Interviewer: The target is a DUF4258 domain-containing protein from Caldilineaceae: MTVKFTLHASRRMVQRRVSEQVVLDTIDSPDDIVIGEMGESIAIRRHLRDEIRVVYEENPDGVYVVFTVIRTRISEQGDD

The starting binder is a nanobody, numbered sequentially rather than by an antibody scheme: QVQLVESGGGLVRTGGSLRLSCAASGSISGIGKVKWYRQAPGLQREWIATISYTGSTSYASSVEGRFTGSRENEETVYLYLNNLEPEDTAVYYCEVLDFGTRQRYWGQGTQVTVSS

Where do they meet?

Designer: The target offers strands carrying E40, E57, N59, V65 and F67, flanked by loop residues such as M38 and P60 and by helical H8. The nanobody's CDR2 lies against N59, V65 and F67, its CDR3 reaches H8, M38, E40 and F67, and its CDR1 residue K33 forms a salt bridge with E57. Every structure and binding outcome here is computed, not measured.

Interviewer: Is the nanobody replacement S52->Y, in CDR2, expected to raise or lower affinity?

Designer: It is expected to raise it greatly, and this candidate becomes the working design. Serine only grazes target E57 and N59, whereas tyrosine lies against both and reaches P60. Binder Y53 and T54 also gain backbone hydrogen bonds to target N59, and T54 bonds to D61. The ring probably fills a gap and steadies the loop.

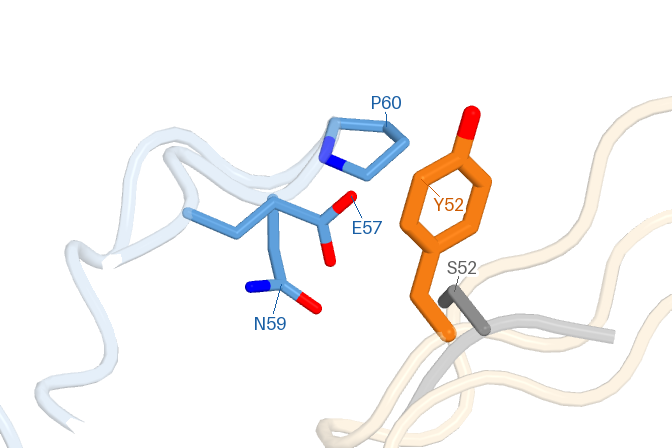
S52->Y beside target E57, N59 and P60, with the old side chain gray, the new one orange and target residues blue. Here and below, any dashes link polar atoms that lie close in one sampled model; the text follows the consensus of the predictions, so the two can differ.

Interviewer: Does S29->R + Y52->P + Y53->M, spanning CDR1 and CDR2, improve on the working design?

Designer: No, it is a large predicted step backward. Binder S29 normally touches target H8, and the two tyrosines cover a stretch including P60, V65 and F67. The candidate has no reliable placement, so its contacts are unknown, but removing both rings is a plausible cause.

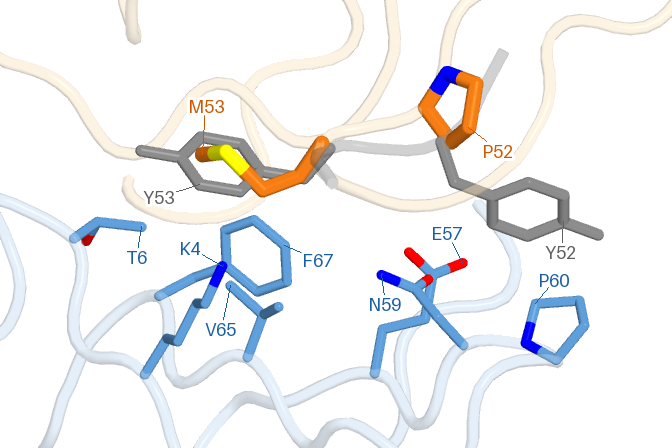
Y52->P and Y53->M with target E57, N59, P60, V65 and F67.

Interviewer: What happens to binding with S29->P + Y52->K + S56->R, in the same loops?

Designer: It likely falls sharply, again without a trustworthy pose. Lysine and arginine might seem suited to the target's acidic E57 and D61, but they displace binder Y52 and S56, which both rest on target P60. Charge may be a poor substitute for that fit, though proline could also distort CDR1.

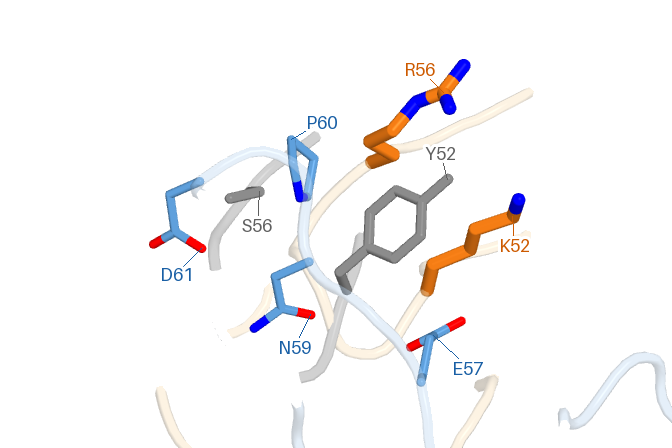
Y52->K and S56->R with target E57, N59, P60 and D61.

Interviewer: How does Y53->E + S56->N, both in CDR2, change binding?

Designer: It erodes predicted binding. Glutamate keeps the backbone bond to target N59 and still touches V65 and F67, but loses T6. Asparagine adds contact with target D61, while binder Y52 slips off N59. I suspect the charge sits poorly on the hydrophobic V65 and F67.

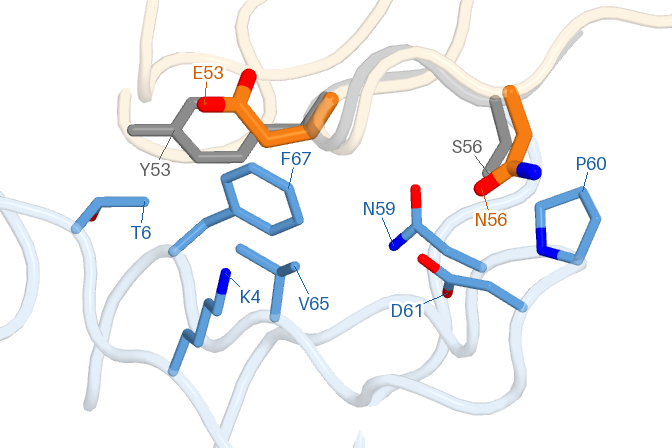
Y53->E and S56->N with target T6, N59, P60, D61, V65 and F67.

Interviewer: Should Y52->S + T54->S in CDR2, together with T101->D in CDR3, strengthen or weaken affinity?

Designer: It is expected to weaken it. Serine 52 merely brushes target E57, serine 54 loses its hydrogen bonds and target V63, and aspartate 101 finds no lasting partner where threonine grazed H8. Binder K33 also loses its salt bridge. Undoing the helpful tyrosine probably accounts for part of this.

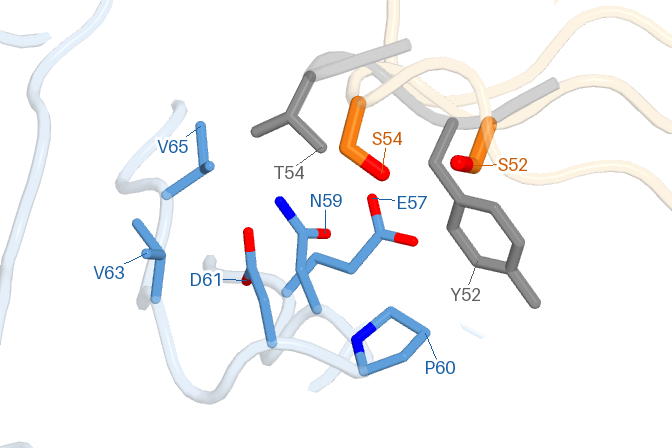
Y52->S and T54->S with target E57, N59, P60, D61 and V63.

Interviewer: Is Y52->N + F99->L + G100->Y, across CDR2 and CDR3, an improvement?

Designer: No, it is predicted to be far worse, with no dependable pose. Besides Y52, it removes binder F99, which spans target M38, E40, E57 and F67. It also puts a bulky ring where glycine's backbone bonds to target H8. Any of these could be responsible.

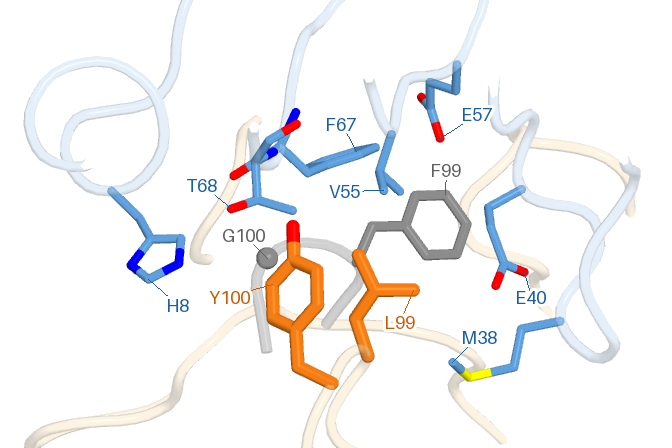
F99->L and G100->Y with target H8, M38, E40, E57 and F67.

Interviewer: Where does binding go with G32->L in CDR1 + L97->F in CDR3?

Designer: It likely drops a long way. Leucine presses on target F67, which glycine hardly reaches, and phenylalanine retains contact with M38. Binder S56 gains a bond to target D61, but F99 loses E57 and R104 loses its bond to the E37 backbone. The extra bulk may push CDR3 out of position.

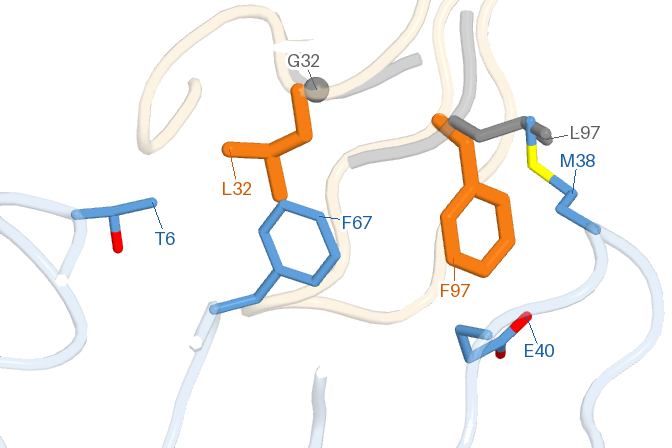
G32->L and L97->F with target M38 and F67.

Interviewer: Describe the effect of S56->N in CDR2 + R104->I in CDR3.

Designer: It severely erodes predicted binding. Asparagine gains a hydrogen bond to target D61, but binder T54 loses D61 and V63, and Y53 loses its bond to N59. Isoleucine touches target E37 and M38, yet cannot donate arginine's hydrogen bond to the E37 backbone. One new bond apparently does not repay these losses.

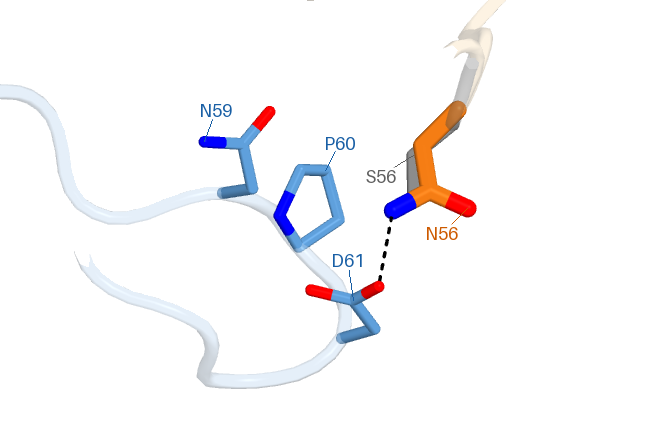
S56->N with target N59, P60 and D61.

Interviewer: Is G32->A in CDR1 + G100->S in CDR3 expected to enhance or reduce affinity?

Designer: It is expected to enhance it, and both replacements enter the working design. Alanine's methyl settles against target F67. Serine trades glycine's backbone bond to target H8 for side-by-side contact with it and a bond to the F67 backbone. Binder S56 also bonds to target D61. Small additions may fill space without crowding, though the credit cannot be divided.

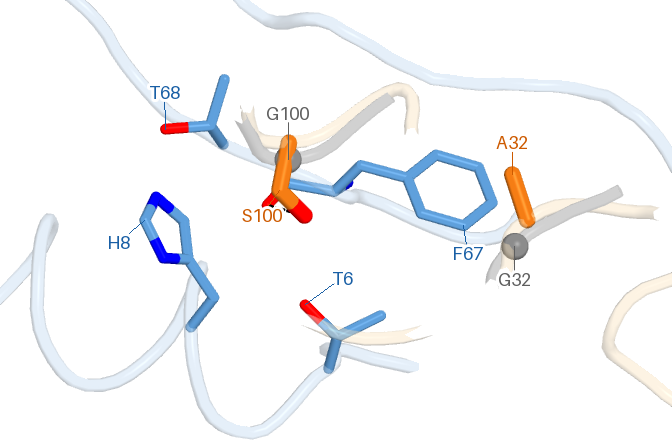
G32->A and G100->S with target H8 and F67.

Interviewer: Does T54->S alone, in CDR2, beat the working design?

Designer: No, the prediction is a step backward. Serine keeps the hydrogen bonds to target N59 and D61 but, lacking threonine's methyl, loses V63. Binder Y53 and R104 also lose their bonds to target N59 and E37. That methyl seems to help seat the loop.

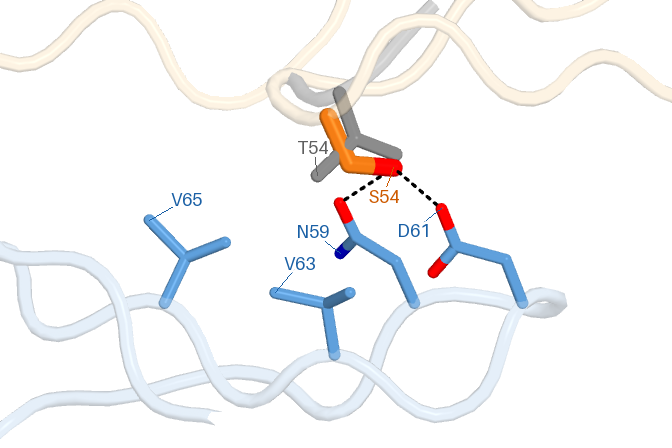
T54->S with target N59, D61 and V63.

Interviewer: What becomes of binding with Y53->F in CDR2 + F99->L in CDR3?

Designer: It likely goes down. Both new side chains keep their predecessors' target partners, and only binder R104's bond to the target E37 backbone disappears. The contacts do little to explain this, although leucine offers less flat surface than phenylalanine.

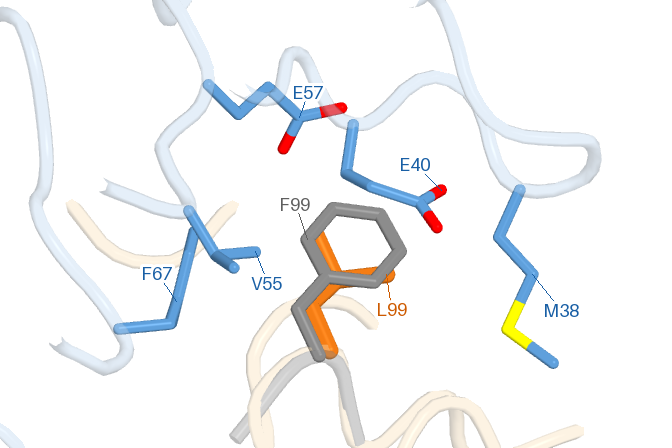
F99->L with target M38, E40, E57 and F67.

Interviewer: What does S100->A + T101->Y + R102->S, all in CDR3, do to binding?

Designer: It boosts predicted binding, so all three join the working design. Alanine gives up serine's hydrogen bond but nestles against target H8, F67 and T68. Tyrosine reaches H8, where threonine had no stable contact. Serine 102 only skims target M38 and E40, whereas arginine leaned on M38, and binder Y53 gains target K4. Closer packing around H8 may be the benefit, but no replacement is isolated.

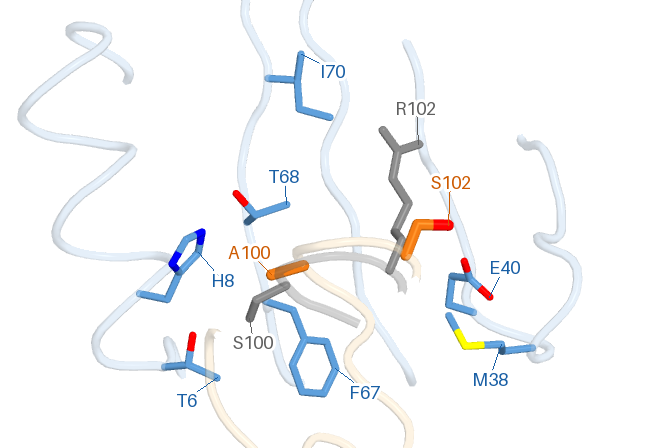
S100->A and R102->S with target H8, M38, E40, F67 and T68.

Interviewer: Would L97->M, in CDR3, raise or lower affinity?

Designer: It is expected to do neither, so leucine stays. Both side chains rest on target M38, and their similar size and hydrophobicity probably make them interchangeable here.

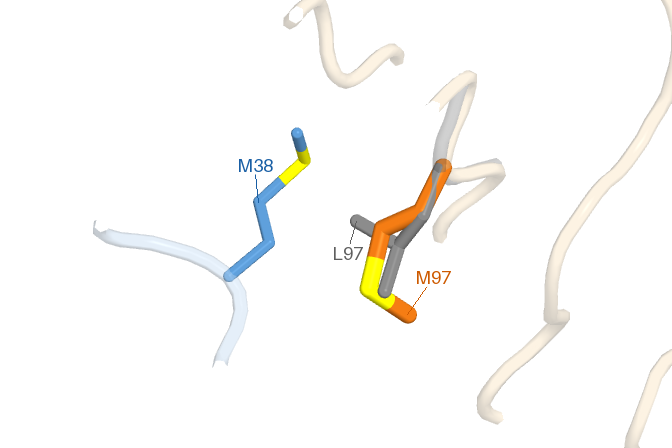
L97->M with target M38.

Interviewer: Is F99->R + Y101->N + Q103->R, also in CDR3, an advance?

Designer: No, it is a major predicted setback, with no credible pose. The rings lying on target F67 and H8 both go, while binder Q103 had scarcely touched target M38. Arginine 99 could in principle pair with target E40 or E57, but the lost aromatic packing may matter more.

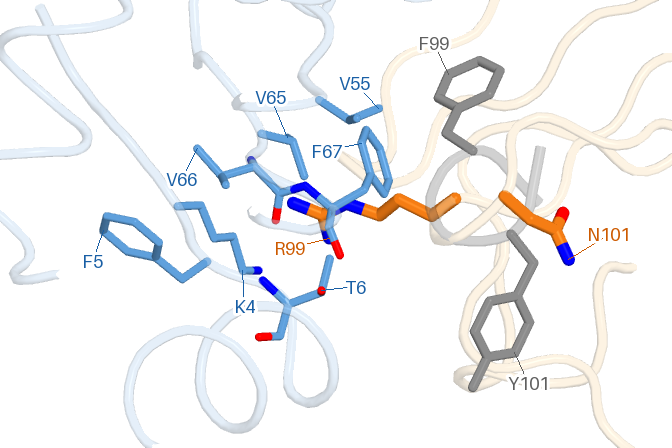
F99->R and Y101->N, laid onto the earlier design's pose, with target T6, V55, V65 and F67.

Interviewer: How does binding respond to A32->G in CDR1 + Q103->R in CDR3?

Designer: It likely declines. Glycine leaves target F67 almost untouched, and binder A100 loses target T68. Arginine, like glutamine, only grazes target M38. That points toward the missing methyl, without clearing the added charge.

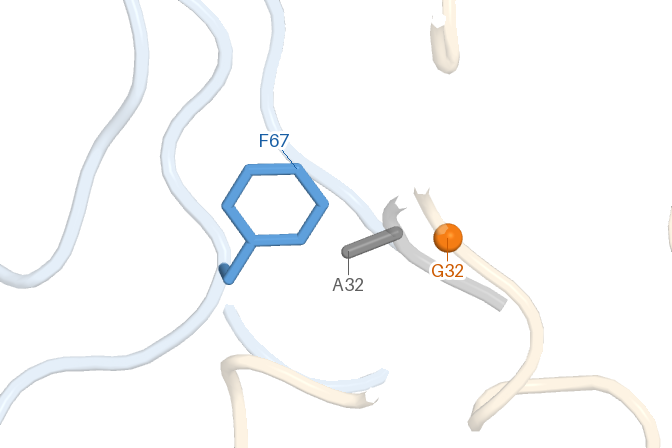
A32->G with target F67.

Interviewer: Explain how A100->T, in CDR3, affects binding.

Designer: It weakens predicted binding. Threonine keeps target H8 and bonds to the F67 backbone, but loses alanine's packing on F67 and T68. Binder Y53 also loses target K4. The branched side chain is probably too large for a snug fit, despite its hydrogen bond.

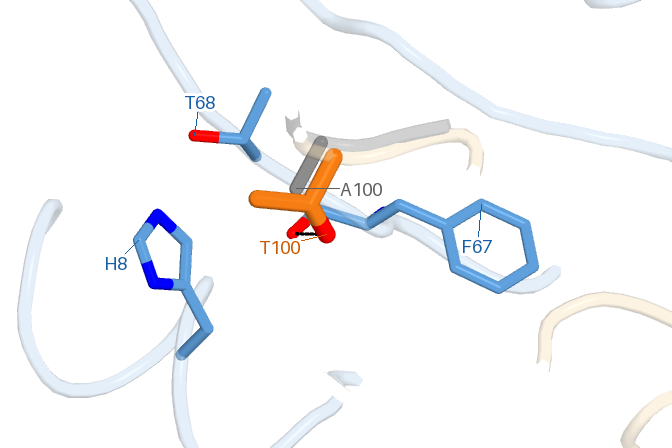
A100->T with target H8, F67 and T68.

Interviewer: Is A32->M + T54->K + R104->D, one in each CDR, expected to help or hurt affinity?

Designer: It is expected to hurt it badly. Methionine still touches target F67, but lysine abandons N59, D61 and V63 for the like-charged K4. Aspartate loses the bond to target E37 and barely reaches M38. Binder K33 adds packing on target E57, yet Y53 loses K4, F67 and its N59 bond. Both CDR2 and CDR3 appear to lose their hold.

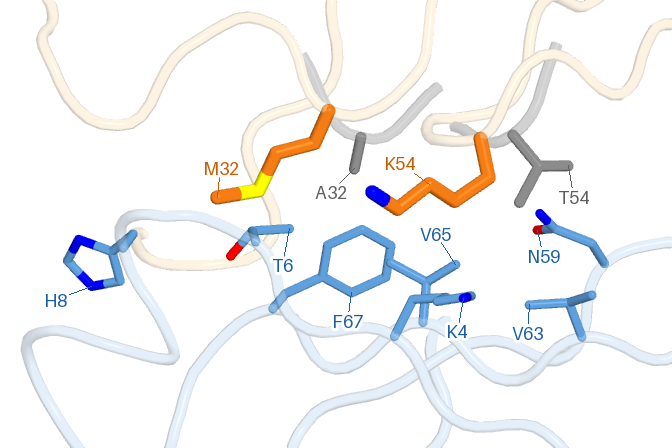
A32->M and T54->K with target K4, N59, V63 and F67.

Interviewer: Which design comes out best overall?

Designer: The one carrying G32->A + S52->Y + G100->A + T101->Y + R102->S. It has a confidently modelled interface and is predicted to bind far better than the start: QVQLVESGGGLVRTGGSLRLSCAASGSISGIAKVKWYRQAPGLQREWIATIYYTGSTSYASSVEGRFTGSRENEETVYLYLNNLEPEDTAVYYCEVLDFAYSQRYWGQGTQVTVSS

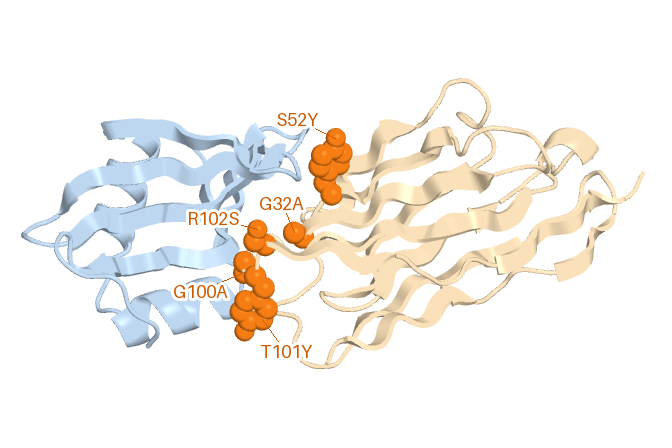
The final complex, with the target pale blue, the binder pale orange and side chains that differ from the start as orange spheres.

Interviewer: What does this target want from a binder?

Designer: The predictions favor aromatic rings on broad surfaces and small side chains in tight spaces. The clearest gain is binder Y52 over target E57, N59 and P60. Beside it, T54 supplies a hydroxyl for target N59 and D61 and a methyl for V63. Binder Y53 and F99 cover the patch around target F67, alanines at 32 and 100 fit against it, and Y101 meets H8. Leucine or methionine suits binder position 97, against target M38. The best design also keeps binder K33 paired with target E57, and R104 bonded to the E37 backbone.

The predictions disfavor trimming T54 to serine or enlarging A100 to threonine. Less certainly, because these replacements come in combinations, they disfavor bulk at binder position 32, replacing R104, and exchanging the interface rings for charged or smaller residues. An extra hydrogen bond is not expected to pay if it costs close packing.